User: The target is NADH-quinone oxidoreductase subunit C from an unclassified Cenarchaeum.

Target sequence: MDPLIPTTQPFLEKFPDVTIISDDADRPAILVPKEQILDAAIFAKEMGFDHAESVSGVDYPDENEIEVVYHLGSYTNDAMAKCVLALATRAPREDAPRPGQDSTRLPTLREVFYSVEFHEREIFEMLGVYFEGHPDNRRLLLPEDWADLPPMRKDFAIKGR

Starting minibinder: MDLEILVRYLRRIYRRRKSGSPRYIERHINILRYQLERGGLDERQERQIRRAIRELKRELRRR

Folding the sequences together gives this model.
Amino acid sequence: MDPLIPTTQPFLEKFPDVTIISDDADRPAILVPKEQILDAAIFAKEMGFDHAESVSGVDYPDENEIEVVYHLGSYTNDAMAKCVLALATRAPREDAPRPGQDSTRLPTLREVFYSVEFHEREIFEMLGVYFEGHPDNRRLLLPEDWADLPPMRKDFAIKGR
Amino acid sequence: MDLEILVRYLRRIYRRRKSGSPRYIERHINILRYQLERGGLDERQERQIRRAIRELKRELRRR
Repeated sequence: MDPLIPTTQPFLEKFPDVTIISDDADRPAILVPKEQILDAAIFAKEMGFDHAESVSGVDYPDENEIEVVYHLGSYTNDAMAKCVLALATRAPREDAPRPGQDSTRLPTLREVFYSVEFHEREIFEMLGVYFEGHPDNRRLLLPEDWADLPPMRKDFAIKGR
Repeated sequence: MDLEILVRYLRRIYRRRKSGSPRYIERHINILRYQLERGGLDERQERQIRRAIRELKRELRRR
């Protein structure tokens, strides 16, 4: 990495819809639309951010959004040893989600960073962010199928659960 | 920032501060500094974060 180029610059070039939160050398931070968060996480891993140290959640009730921040570090690059990239995204804050509506949902990053699994569970429990593809909630990956009662319903395709 | 998520994070950091490497400690100081810079914290949350930073810096100096 050229030391004169901020860590955030390659993200802007690849994902033009990101917002730079911070260009600090030790604490770079970007905000990514939720539709791009999985691809941005893969790109961060390719850049050497190979480990998720922590995941945090922030409620913004006045903006009707919940923000999820993945704090990514590197075990393999000594030059980045204390650098933590904050990869943030937002989901709409829904008090009463409806089937087929955009809701407080994000894709899970578990397949990119296995260590986030428990962190994402905590965020789901505390803030109500549903992580599509998460192992404990796989049957909700296809909301259309959910609305039609999935095949695991026990006794005639039980309606309503 | 959600208070319960902060409390769980701080408990994990406190458990691990003695066994964690200097790089682990430095990364978590940076995560806590990010939280202060981002804002949106009440006075109690800021005090907890600043205390955690002081404890981590003390541990780093002991190494």

Expert: All structures and binding outcomes here are computed, not measured.

User: The first design edits the binder with R23Y, R27H and R38H. R23 pairs with target D78, R27 with target E53 and the A81 backbone, and R38 with target E67. Does this weaken binding?

Expert: Yes, predicted binding is much weaker, with no reliable placement on the target. Three salt bridges go at once, so no single edit takes the blame.

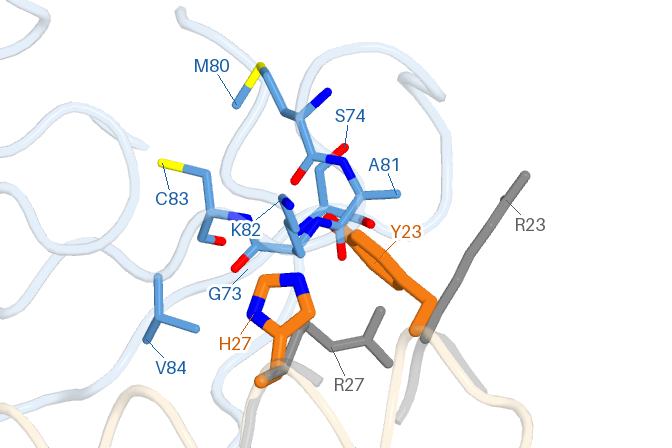
R27H and R23Y overlaid on the starting pose near target A81, K82 and V84, with old side chains gray, new ones orange and target residues blue. The close-ups each come from a single predicted structure, whose polar contacts are dashed; the text goes by what most predictions agree on, which may be fewer bonds.

User: Binder R38 also rests against target I21, near target R90. Does R38L alone disrupt association?

Expert: Yes, severely, in the prediction, and no clear binding mode emerges. A purely hydrocarbon side chain may be ill-suited to this partly charged spot.

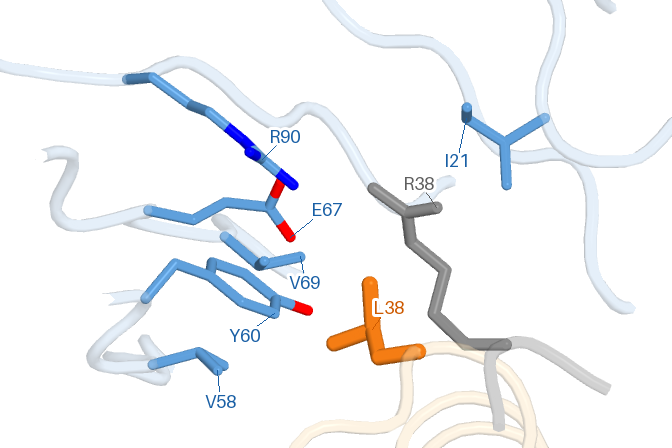
R38L beside target I21, E67 and R90.

User: Binder H28 hydrogen-bonds to target E53, and E37 pairs with target R27. Tell me plainly whether H28N, E37D and R38M help or harm.

Expert: They do major harm to predicted binding, leaving the pose uncertain. Methionine may share leucine's drawback at 38, though the shortened side chains could also matter.

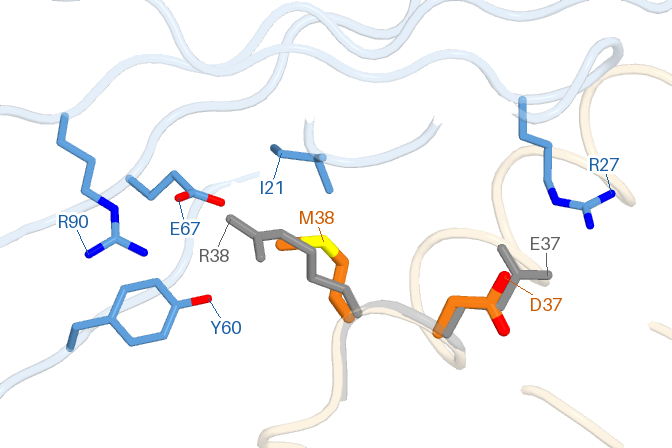
R38M and E37D overlaid on the starting pose near target I21, R27 and E67.

User: Next come D2W, Y24R, H28Y and Y34F. On the target, D2 touches G57 and L127, Y24 grazes E53, H28 bonds to it, and Y34 lies against A29, V69, H71 and A86. Are these expected to enhance or reduce affinity?

Expert: They are expected to reduce it sharply, and no dependable complex forms. Added bulk or the missing hydroxyl at 34 could be responsible.

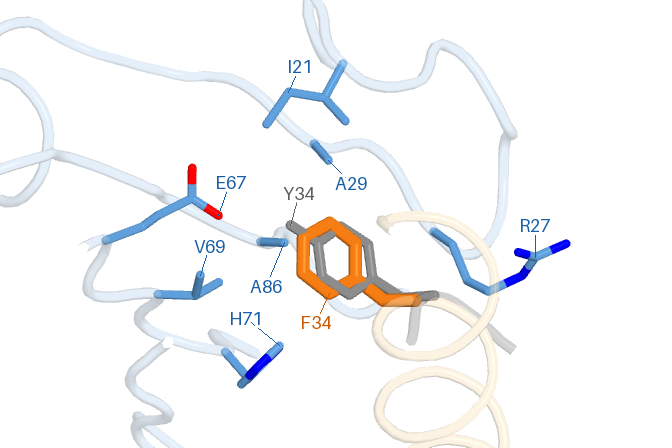
Y34F among target A29, V69, H71 and A86.

User: Binder R33 leans on target R27, a like charge. Does R33E make a weaker binder?

Expert: Yes, it is predicted to be weaker. E33 still touches target R27 but forms no salt bridge. Removing the repulsion looks favorable, so the contacts don't explain this result.

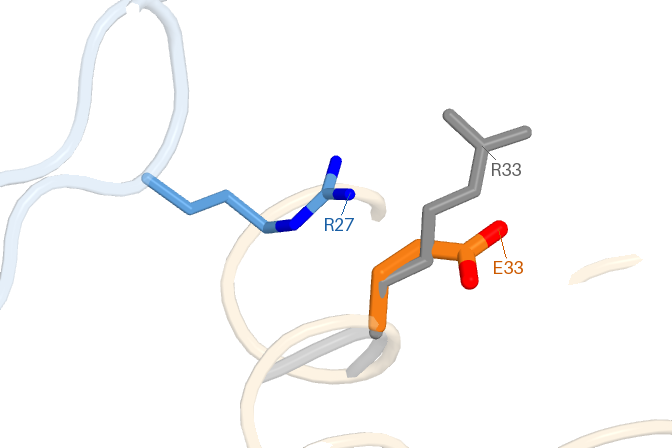
R33E next to target R27.

User: Do D2S, R23Y, Y34M and R38N disrupt association? The old residues touch target G57, D78, V69 and E67, respectively, among others.

Expert: Yes, modelled association suffers greatly, with no settled pose. Losing the ring that covers the target's strands at binder position 34 is one possible cause.

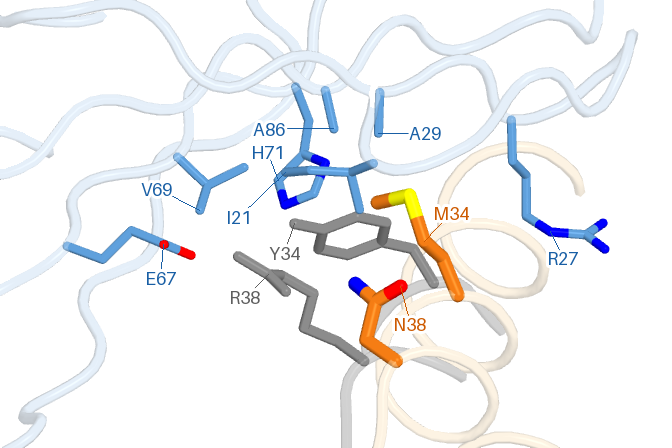
Y34M and R38N overlaid on the starting pose near target V69, H71 and E67.

User: Binder I31 sits against target H71 and V84, beside Y34's patch, and Q35 hydrogen-bonds to target S56. Do I31M, Y34F and Q35M help or harm?

Expert: They harm predicted binding badly, and the binder's position becomes unclear. Reshaping three neighbors may spoil their joint fit against the strands.

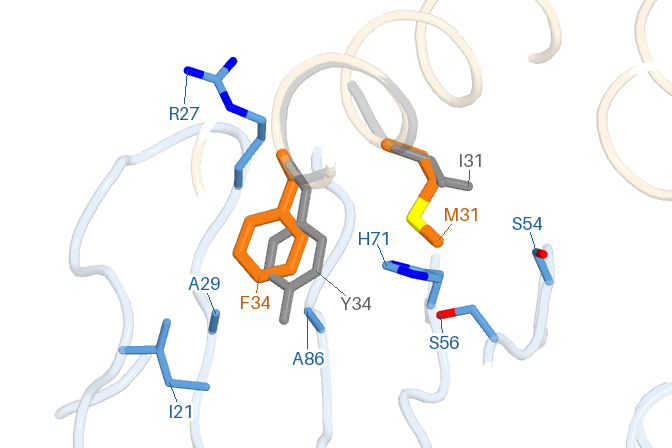
Y34F and I31M overlaid on the starting pose near target A29, H71 and A86.

User: What is expected for affinity with H28K, I31W and R38Y, replacing residues that touch target E53, V84 and E67, respectively?

Expert: A large reduction is expected, without a credible pose. Tryptophan may be too big for position 31, but it isn't tested separately.

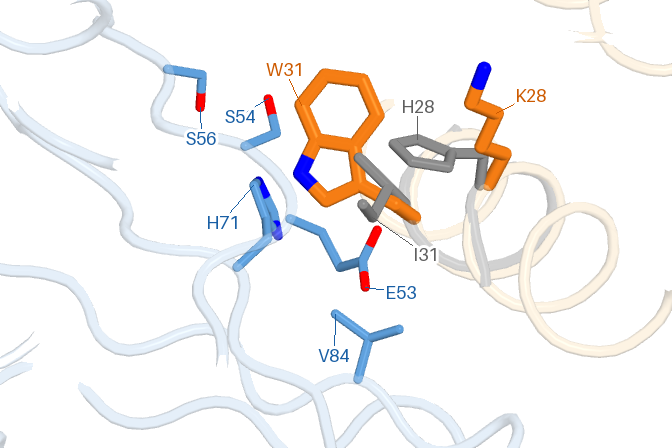
I31W and H28K overlaid on the starting pose near target E53, H71 and V84.

User: Does I31V alone, at the contact with target H71 and V84, weaken the binder?

Expert: Yes, predicted binding is far weaker, and the placement is unreliable. Valine is just one carbon smaller, which suggests that this spot needs close filling.

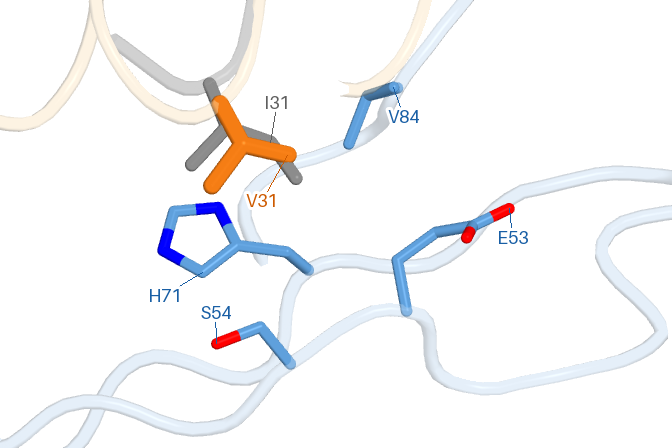
I31V facing target H71 and V84.

User: Do D2S, R23Y, R27A and Q35L disrupt association? The originals bond with target G57, D78, E53 and S56, respectively.

Expert: Yes, strongly, according to the prediction, which finds no convincing complex. Alanine cannot reproduce binder R27's long reach and charge, a plausible contributor among the four edits.

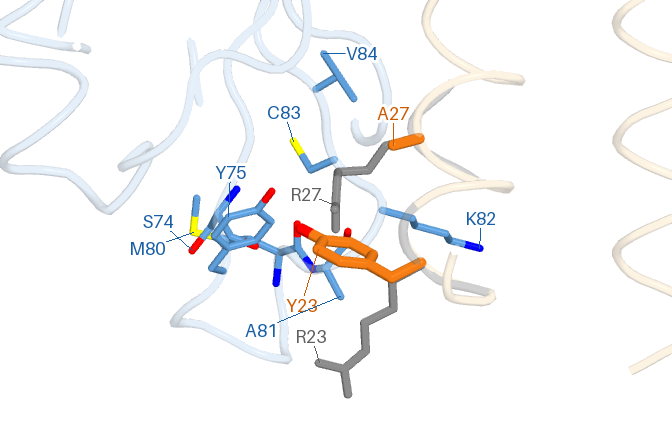
R27A and R23Y overlaid on the starting pose near target Y75, A81 and K82.

User: Binder R12 only brushes target S54, H119 and E122. Does R12Q help or harm?

Expert: It harms predicted binding. Q12 keeps no consistent contact. Arginine's positive charge may attract target E122 even without close packing.

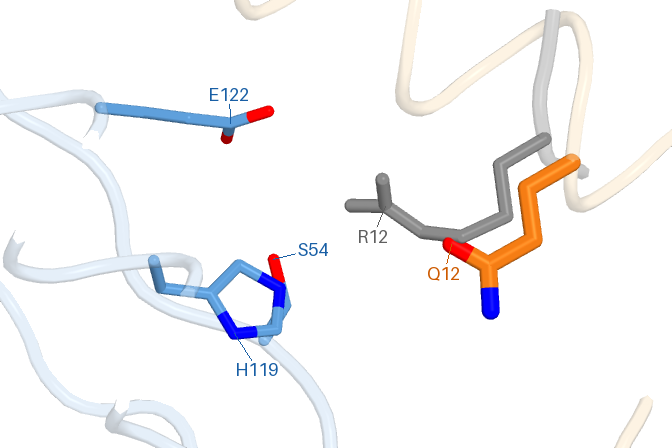
R12Q near target S54, H119 and E122.

User: Binder E4 touches target M126, R27 pairs with target E53, and R33 lies against the target's own R27. Should E4W, R27T and R33Y raise or lower affinity?

Expert: They are expected to lower it steeply, leaving no trustworthy pose. Threonine is probably too short to replace binder R27, though the aromatics may contribute.

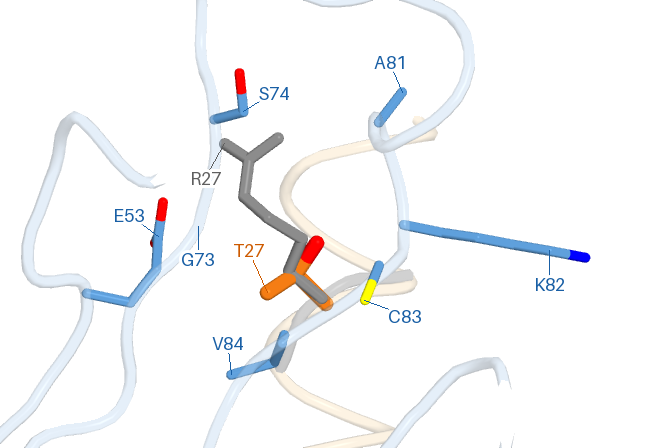
R27T overlaid on the starting pose near target E53, A81 and V84.

User: Binder E37 forms a salt bridge with target R27. Does E37L weaken binding?

Expert: Yes, by a wide margin in the prediction, with the pose unresolved. Leucine may be a poor neighbor for that arginine, or the loss of negative charge may matter.

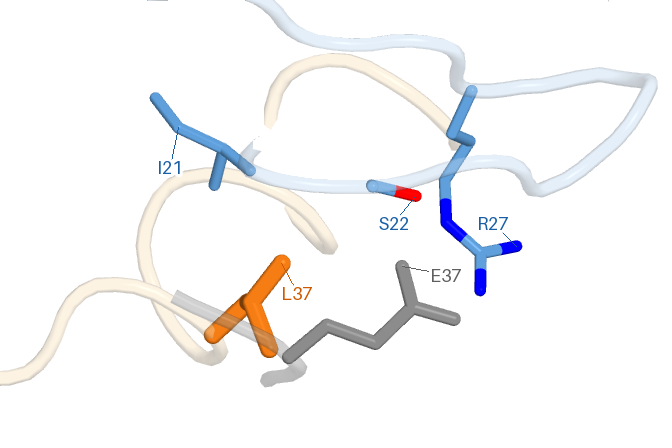
E37L near target I21, S22 and R27.

User: Binder R8 pairs with target E122 and E125, while D2, R23 and I31 touch target L127, D78 and V84. Do D2Q, R8D, R23K and I31L disrupt association?

Expert: Yes, predicted association is heavily disrupted, with no firm placement. Aspartate at 8 would face two acids, and leucine changes the shape at 31, so either could hurt.

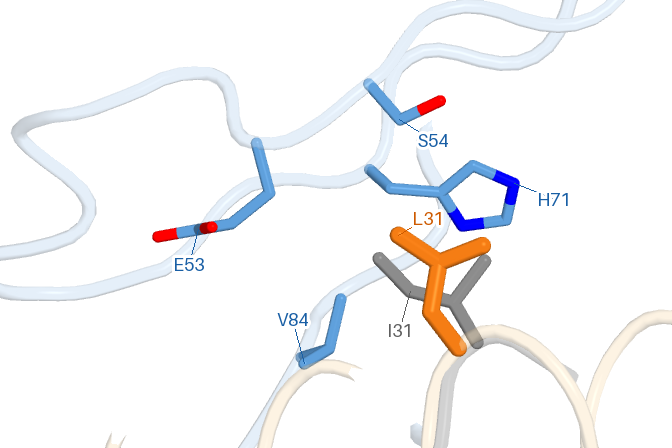
I31L overlaid on the starting pose near target H71 and V84.

User: Do E4G, R8Y, R23Q and R38K help or harm? The originals meet target M126, E122, D78 and E67, respectively.

Expert: They greatly harm predicted binding, and no clear pose results. Glycine may loosen the binder's first helix, and tyrosine cannot keep R8's salt bridges.

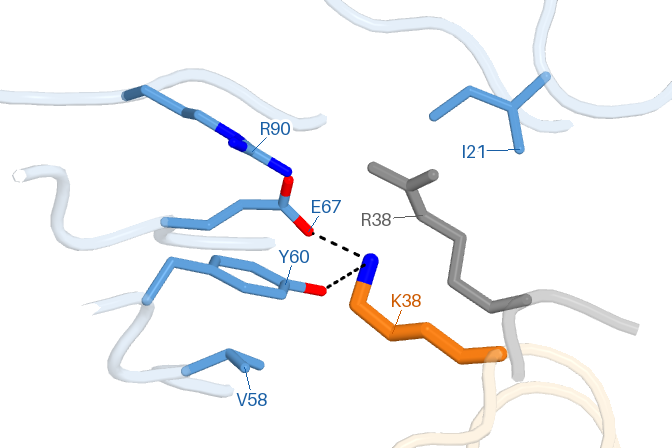
R38K near target I21, E67 and R90.

User: Binder R23 pairs with target D78 and touches A81. Is R23A expected to enhance or reduce affinity?

Expert: It is expected to enhance it, and this design becomes the current lead. A23 still touches target A81. The salt bridge appears dispensable, and a small, helix-favoring residue may sit more easily against this target loop.

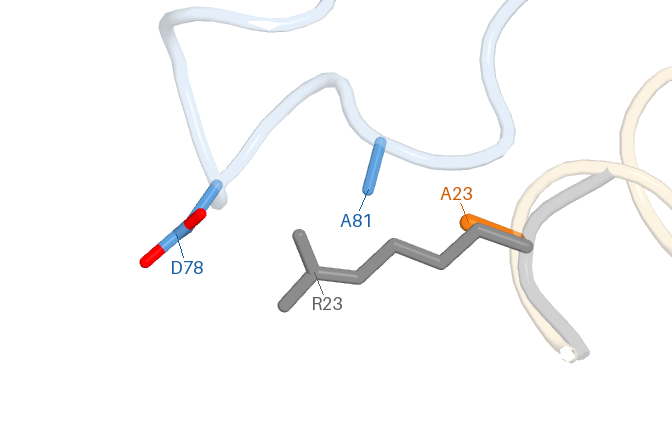
R23A beside target D78 and A81.

User: In the current lead, D2 touches target L127, H28 bonds to target E53, and Q35 skims target S56. Do D2Q, H28Q and Q35N weaken binding?

Expert: No, predicted binding is stronger, so all three join R23A in the current lead. Q2 keeps target L127 and makes a backbone hydrogen bond with target G57. Q28 retains the E53 bond, N35 grazes target H71, and binder I5 gains target S56. The first helix may seat better, but the credit cannot be divided.

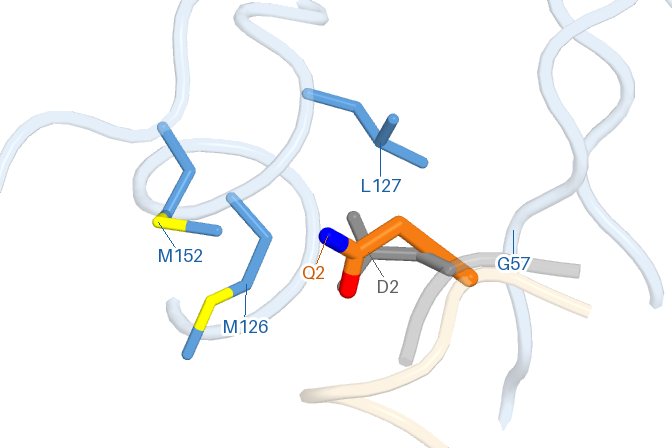
D2Q near target G57, M126 and L127.

User: Binder E4 touches target M126, R27 grips target E53 and the A81 backbone, and N35 is just within reach of target H71. Do E4K, R27K and N35E disrupt association?

Expert: Yes, predicted association falls below the current lead's. K4 adds target M152, and E35 bonds to target S56 and H71. K27 keeps E53 and bonds to target H51 but loses A81, while binder I5 loses target S56 and L127. Those losses may outweigh the new bonds.

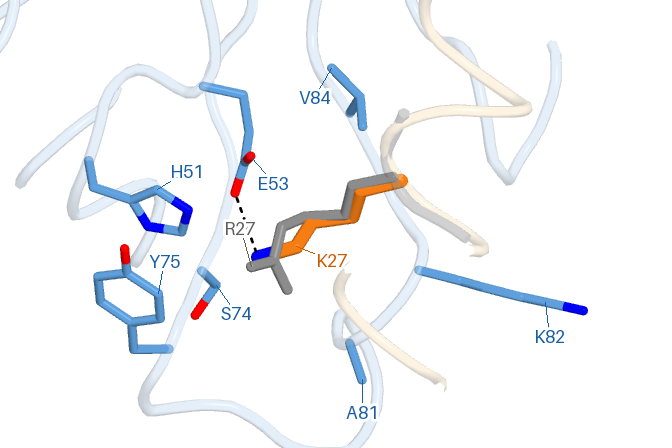
R27K among target H51, E53, A81 and K82.

User: Binder I5 touches target S56, M126 and L127, R33 meets target R27, R38 pairs with target E67, and Q48 has no regular contact. Do I5L, R33E, R38H and Q48M help or harm?

Expert: They help predicted binding, and all four enter the current lead. L5 lies against target E122 and M126, and Q2 gains target M126. H38 keeps target I21 and forms a backbone-mediated hydrogen bond with target Y60. E33 still touches target R27, and M48 makes no lasting contact.

The salt bridges from binder positions 37 and 38 both disappear, so neither seems essential. Since R33E is unfavorable alone in the starting design, its effect may depend on context, or the other edits may outweigh it.

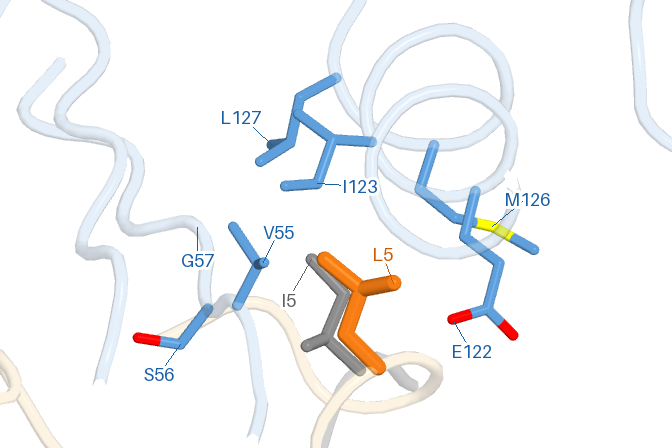
I5L near target E122, M126 and L127.

User: Which design is best overall?

Expert: This last one, which carries D2Q, I5L, R23A, H28Q, R33E, Q35N, R38H and Q48M. Its predicted binding is far better than the start's, and its interface is modelled with confidence.

Final sequence: MQLELLVRYLRRIYRRRKSGSPAYIERQINILEYNLEHGGLDERQERMIRRAIRELKRELRRR

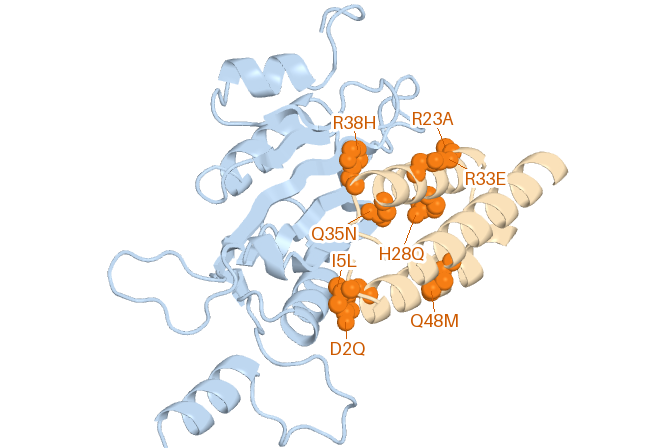
The final complex, with the target pale blue, the binder pale orange and side chains that differ from the start as orange spheres.

User: What does this target want from a binder?

Expert: The predictions favor a close fit of the binder's second helix against the target's strands, with isoleucine at 31 on target H71 and V84, and tyrosine at 34 over A29, V69, H71 and A86. They favor arginine at 27 and a hydrogen-bond donor such as glutamine at 28, both facing target E53, and a small residue at 23. Y34 and R27 are only ever edited alongside other positions, so their roles are less certain.

On the first helix, they favor a hydrophobic residue at 5 against target M126, and arginines at 8 and 12 facing target E122. They disfavor trimming I31, neutralizing R12, or placing leucine at 37 or 38, where glutamate and histidine, respectively, keep the binder's surface polar.